Fitting a minibinder to a Pseudomonas phosphatase

A surface that mixes charged and oily groups poses an awkward problem: a binder must cover the oily parts without stripping water from charges it cannot pair. This site, on a HAD family phosphatase from Pseudomonas, set arginines and glutamates beside valines, phenylalanines and exposed backbone.

The target sequence: MNVLFDCDGTLVDSERLAFDAFQRVAREALAIELTPEMWIEDFLGFTRAHCLERLAVHFGSALPDNLPQLIVSTLRPMLEAQLLAIPGAEETLRKIALPKFIVSNASVGHIEFVLGKAGLTEHFSSFHSPTAGKARPKPAPDVYLNAVADLGLTPAECIAVEDSVPGVQAAVAAGLTVIAFASQVPKHRLQTEGAHYVVENFSEIARVIEQICDARTQCAMPPLEAGALA

The starting minibinder, 86 residues long: MPLSEEEAEEAARELLEALRAQGSEKFLSQFLRPGLEARSEEEIAEEVDDFLWLAFGYDAPVYSPEQSVQIAEELAEMYRRGEIRE

Folding the sequences together gives this model.
Amino acid sequence: MNVLFDCDGTLVDSERLAFDAFQRVAREALAIELTPEMWIEDFLGFTRAHCLERLAVHFGSALPDNLPQLIVSTLRPMLEAQLLAIPGAEETLRKIALPKFIVSNASVGHIEFVLGKAGLTEHFSSFHSPTAGKARPKPAPDVYLNAVADLGLTPAECIAVEDSVPGVQAAVAAGLTVIAFASQVPKHRLQTEGAHYVVENFSEIARVIEQICDARTQCAMPPLEAGALA
Amino acid sequence: MPLSEEEAEEAARELLEALRAQGSEKFLSQFLRPGLEARSEEEIAEEVDDFLWLAFGYDAPVYSPEQSVQIAEELAEMYRRGEIRE
């Protein structure tokens, strides 16, 4: 078994900071009030490019040319000053003996920046993002399927850990077992999107992984009446 | 307002050296390994900007998407020549 972790919002509290940055810029530059509901539906877990497209839709016209730079220049100082690992993340990662990997819509540079800031980089064997080939970002399953293939694995050998609607959708569509971490997205919404397990505390993830592994061992290895000596 | 060839090469080398000095060179090689042809201009620009932030923080220079692509092309050439460590 192998564990494929989303990064932003799952391992680090960057989605909270991203919402604050987008909300400030939308209010000040566009006179739009972004609500938590809009954030969860249209922005959380999507690419930067997708978020800008959705912001233009809410604005009703093309964004000012400098708006992407305004968002970045607002967000980066907040990440530098305030970014933290999700509570219990490092302790929980140490309890998980299985190989661990990142699967994210974000760029590689961003993944290392946030994991480095939170002190979590060393827990992960590789980073996987939609920058290779024609891989489509989450909610398409492509980034998960490509990660599984690149690792020489099958979907049945993989557990995904996600906090977002598009992330759960991608992992489910890829045929992985999905543990959702209910942080900004309500538990019932993550269940509706097809998450197999939903936890409200990151520290529970290690126990849920043990349950999945125990269940797979029992299902994958029927009683050996006929094959006991093979 | 493209960079001159010399300006793009200098920017690429400064970025490589800064990432190398902080132990982040392997992430640059991971970005470059599939080749740039797999990516849109916007994806390349985003990655270059994020690496600049990783390397330089508040002192990071700001480049246009066209300039970011020029820098990435120089990094890709350095990678092909074996100058960037895995």

All structures and binding outcomes here were predicted from models, not measured. A script chose the edits, applying each set to the best design so far, the incumbent.

The first mutant was E43K+D49G, both in the binder's third helix. E43 had no steady target contact, while D49 made a backbone hydrogen bond with target R76. In the prediction, this mutant underperformed the starting design by a wide margin. It could not be placed reliably on the target. Glycine may have loosened the helix, or the lost negative charge may have mattered near the target's arginines.

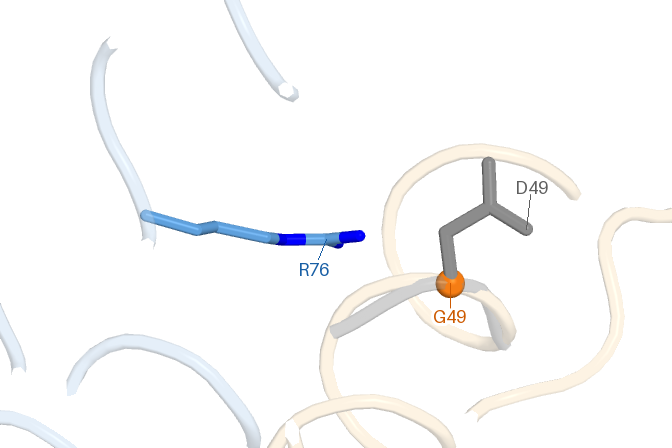
D49G near target R76, laid onto the earlier pose, with the old side chain gray, the new residue orange and target residues blue. The close-ups each come from a single predicted structure, whose polar contacts are dashed; the text goes by what most predictions agree on, which may be fewer bonds.

E47N+L54V changed the same helix. Binder E47 lay against target S107 and V108 and hydrogen-bonded to the backbone of V108 and G109, while binder L54 rested on target E112 and F113. Edited this way, the binder was expected to bind less strongly. No dependable pose emerged. Glutamate suits the exposed backbone amides at the start of a target helix, and asparagine may have fallen short of them, but valine's shorter reach could also have been responsible.

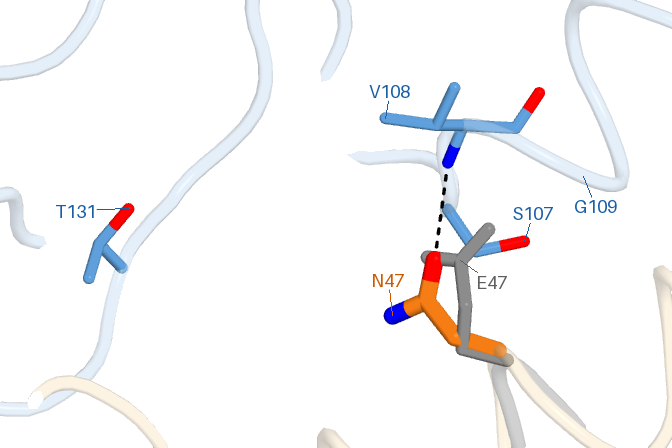
E47N with target S107, V108, G109 and T131.

E46W replaced a third-helix glutamate that lay against target R48 and formed a salt bridge with it. Of the two designs, the better predicted binder was the incumbent, by far. The mutant's position on the target was uncertain. A bulky, neutral ring was probably a poor substitute for a carboxylate facing arginine.

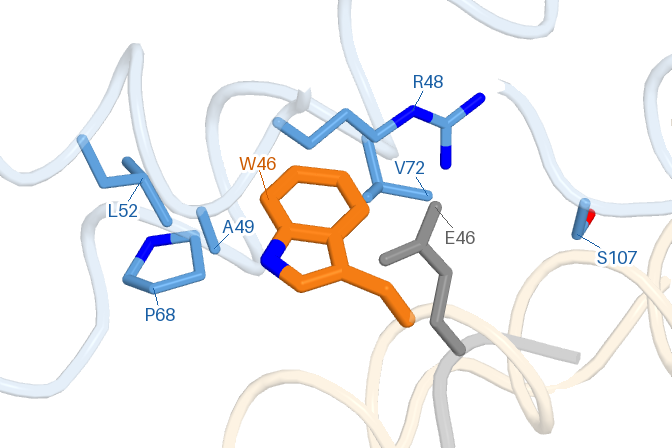
E46W among target R48, A49, L52, P68, V72 and S107.

E10R+D49E paired a first-helix position lacking steady target contact with another change to D49, the backbone partner of target R76. Its computed effect was to improve binding, and it became the incumbent. Binder E49 kept the backbone bond, formed a salt bridge with target R48 and leaned on V72 and R76, although binder E47 stopped packing against target V108. R10 found no steady partner. Glutamate's extra carbon plausibly carried the charge within reach of R48, but neither edit was tested alone.

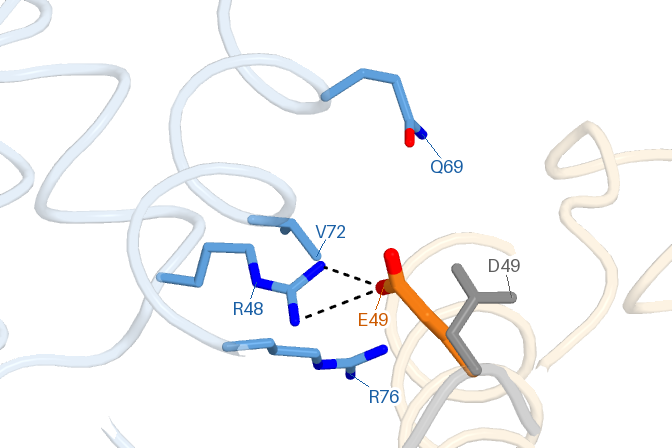
D49E with target R48, Q69, V72 and R76.

On that background came E46T+W53D. Binder E46 rested against target R48, and W53, also in the third helix, lay on target R76 and F113. The model suggested that these edits would make the binder far less potent. It gave no trustworthy bound arrangement. Tryptophan offers a broad face to both arginine and phenylalanine, which aspartate cannot, though losing the acid at 46 could also have explained the result.

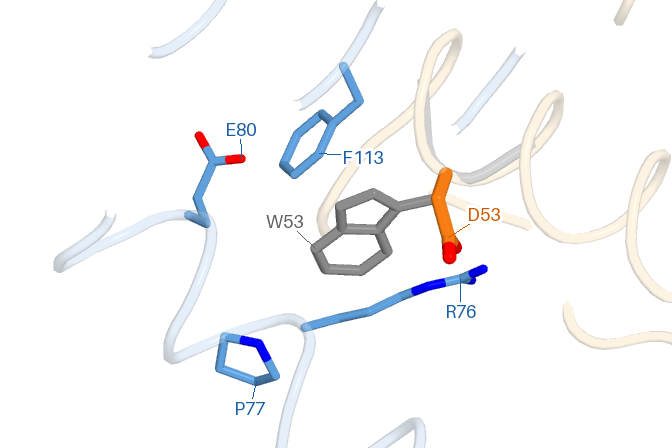
W53D laid onto the earlier pose, with target R76, P77, E80 and F113.

M78R altered a fourth-helix methionine with no steady hold on the target. The prediction: a worse binder. The arginine found no partner either, although binder A38 and E47 gained packing against target A132 and V108, respectively. The contacts did not explain the decline.

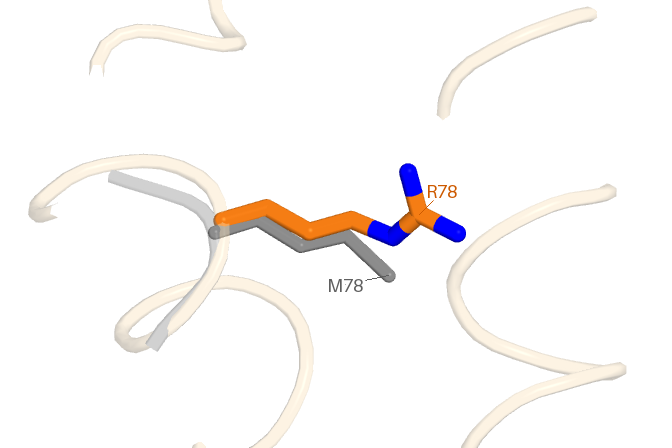
M78R, with no target residue close enough to draw.

Y58I changed a binder loop tyrosine that sat against target P77 and E80. In predicted binding it roughly matched the incumbent, which stayed. Isoleucine only grazed P77, while binder A38 gained contact with target G133 and binder E49 lost target V72. The tyrosine's packing apparently contributed little, or was offset elsewhere.

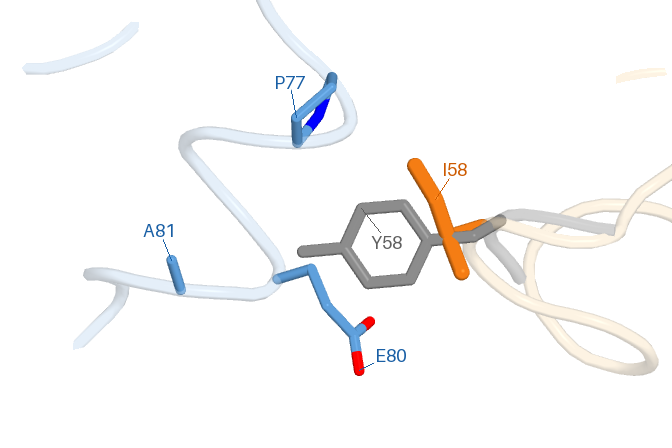
Y58I beside target P77, E80 and A81.

E77R reversed a charge in the binder's fourth helix, at a position without steady target contact. With this edit, the binder was expected to bind much less strongly. The new arginine also stayed off the target, and binder E49 lost its packing on target V72. That same loss had accompanied Y58I without a penalty, so the cause remained unclear.

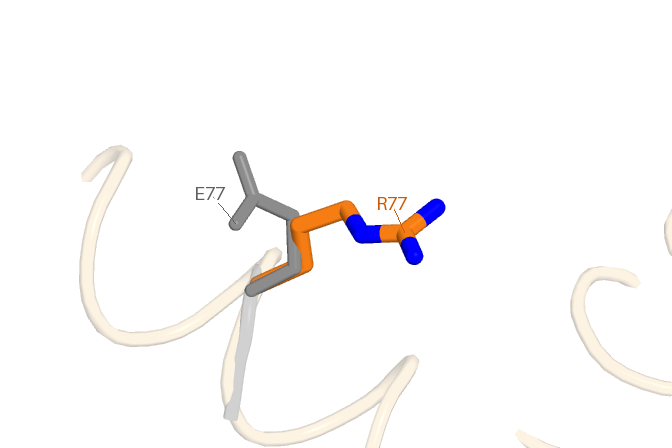
E77R, with no target residue near enough to appear.

S24Y enlarged a second-helix serine that just brushed target E112. Between mutant and incumbent, the prediction heavily favored the incumbent. Tyrosine did settle against E112, and binder W53 reached target L79, but binder E49 lost target V72 and binder D50 lost target H110. The ring may have shifted the third helix from a better fit.

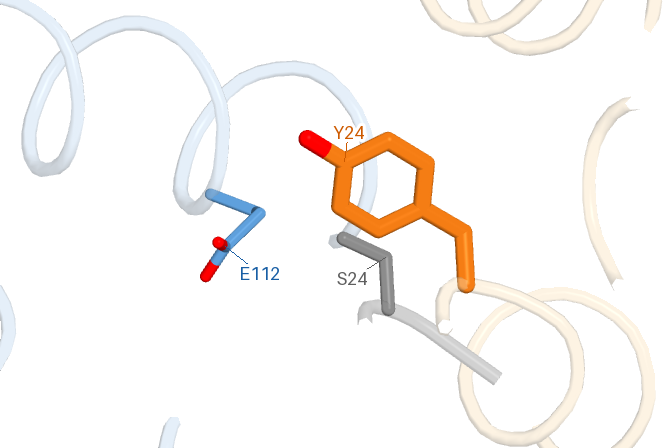
S24Y next to target E112.

P34I replaced a binder loop proline that had no consistent target contact. Its modelled effect was to reduce binding sharply. Isoleucine packed against target A132, while binder E49 again lost target V72. Proline restricts the backbone, so its contribution to the loop's shape may have been worth more than the added contact.

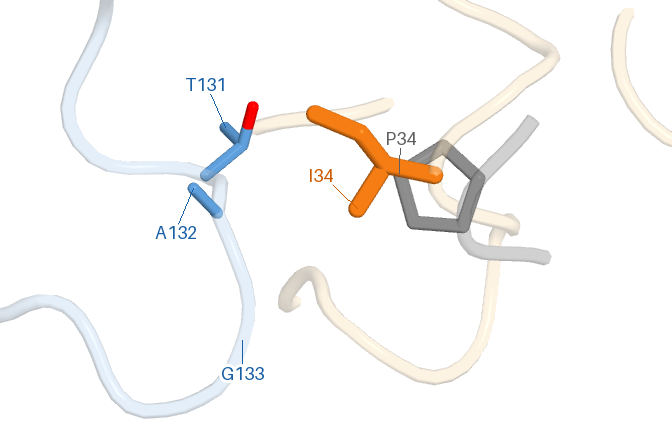
P34I beside target T131, A132 and G133.

S24N+E46N revisited the binder serine that skimmed target E112 and the glutamate that lay against target R48. The pair was predicted to leave the binder far less potent. No reliable pose was found. The edits could not be separated, but the result fitted a need for negative charge at 46, which tryptophan, threonine and asparagine all lack.

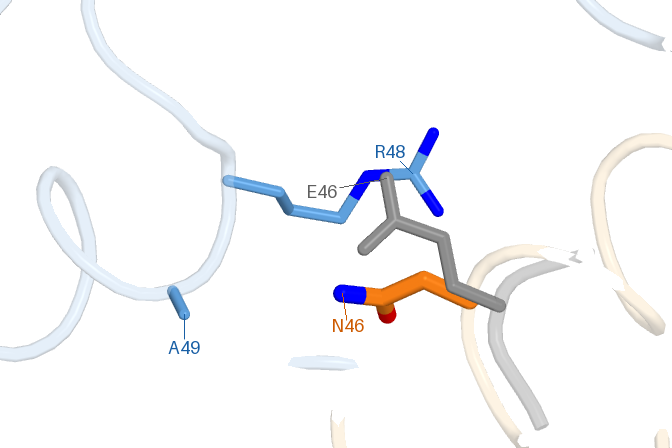
E46N with target R48 and A49.

Y58R returned to the loop tyrosine resting on target P77 and E80. The computed verdict: a better binder, and the new incumbent. Arginine made only glancing contact with E80, and binder E47 lost its hydrogen bond to the backbone of target V108. Attraction between opposite charges needs no close packing, which could explain why arginine helped near E80 where neutral isoleucine had made little difference.

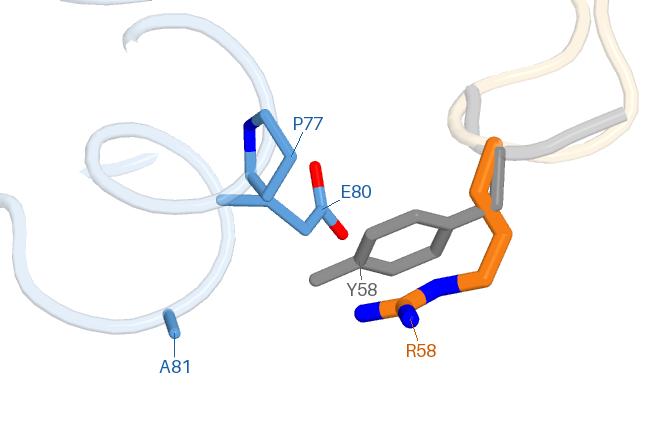
Y58R beside target P77, E80 and A81.

Q30F changed a second-helix glutamine that touched target V108 and hydrogen-bonded to the backbone of target F127. It outperformed the incumbent in predicted binding and was carried forward. Phenylalanine gave up the hydrogen bond but lay against V108 and the target strand residues S126 and F127. Binder F27 also reached target T121, and binder E47 regained its packing and backbone bond with V108. Covering this largely nonpolar patch probably repaid the lost polar bond.

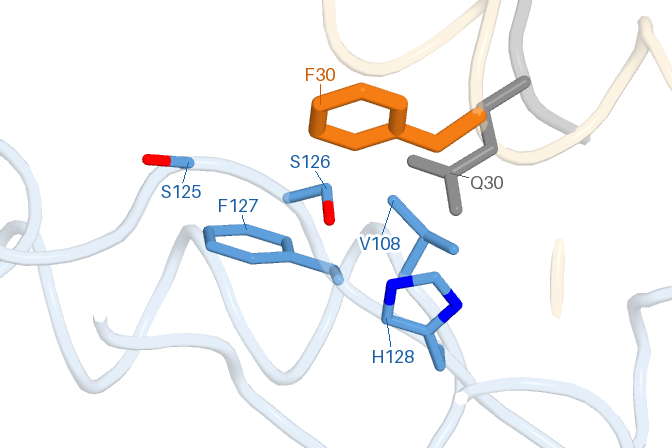
Q30F with target V108, S125, S126, F127 and H128.

F27L+F30L exchanged neighboring second-helix rings for leucines. F27 had rested on target E112, T121 and F127, and F30 on target V108, S126 and F127. So edited, the binder was expected to hold the target less strongly. L27 kept E112 and F127 but lost T121, and L30 merely grazed target A132. Leucine is oily too, so size and flatness probably mattered at one or both positions.

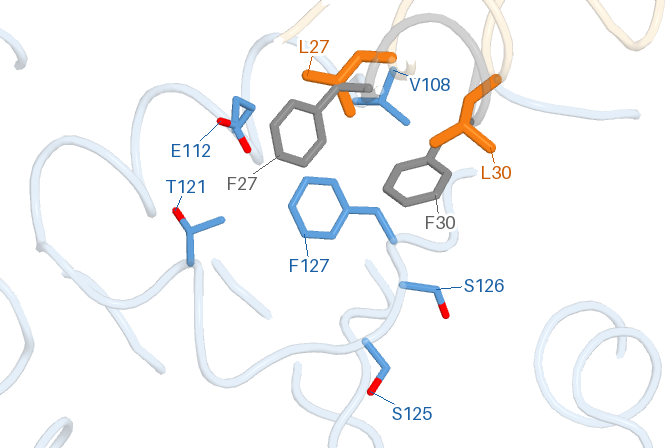
F27L+F30L with target V108, E112, T121, S125, S126 and F127.

E42V replaced a third-helix glutamate that lightly touched target A49. Of the two designs, the incumbent was the better predicted binder. Valine made no steady contact, and binder D50 lost its packing against target S107. Valine fits helices poorly and may have disturbed this one, although the lost charge was another possible cause.

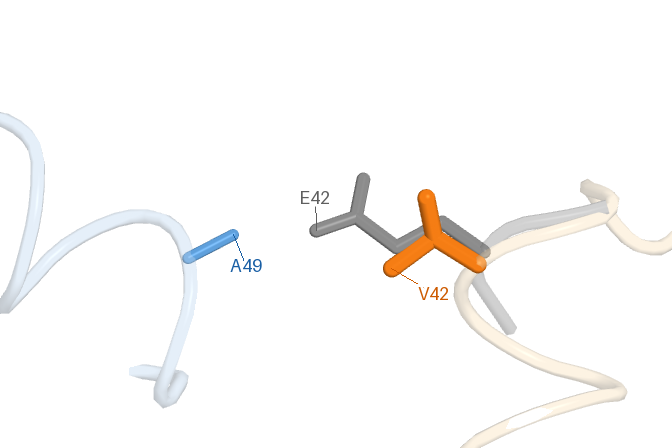
E42V near target A49.

The best design overall carried E10R+Q30F+D49E+Y58R. It was predicted to bind far better than the start, with a confidently modelled interface.

Its sequence: MPLSEEEAERAARELLEALRAQGSEKFLSFFLRPGLEARSEEEIAEEVEDFLWLAFGRDAPVYSPEQSVQIAEELAEMYRRGEIRE

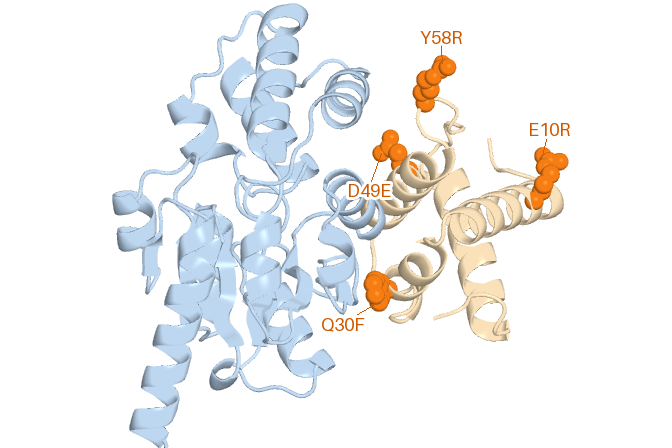
The final complex, with the target pale blue, the binder pale orange and side chains that differ from the start as orange spheres.

The predictions favored an acidic third helix facing the target's arginines. In the final model, binder E46 paired with R48, D50 with R76, and E49 with both, while binder E47 hydrogen-bonded to the target backbone at V108 and G109. The same helix supplied large nonpolar side chains: F51 over target V108 and G109, W53 over R76 and F113, and L54 over E112 and F113. In a nearby loop, binder R39 bonded to the backbone of target T131. R39, D50 and F51 were never edited, so their roles rested on the modelled structure alone.

Elsewhere, the predictions favored aromatic rings at binder positions 27 and 30, against target F127, and a positive charge at 58, near target E80. They argued against removing the acid at 46, adding bulk at 24, or putting isoleucine at 34 or valine at 42. They also disfavored arginine at binder positions 77 and 78, even though neither made steady contact with the target.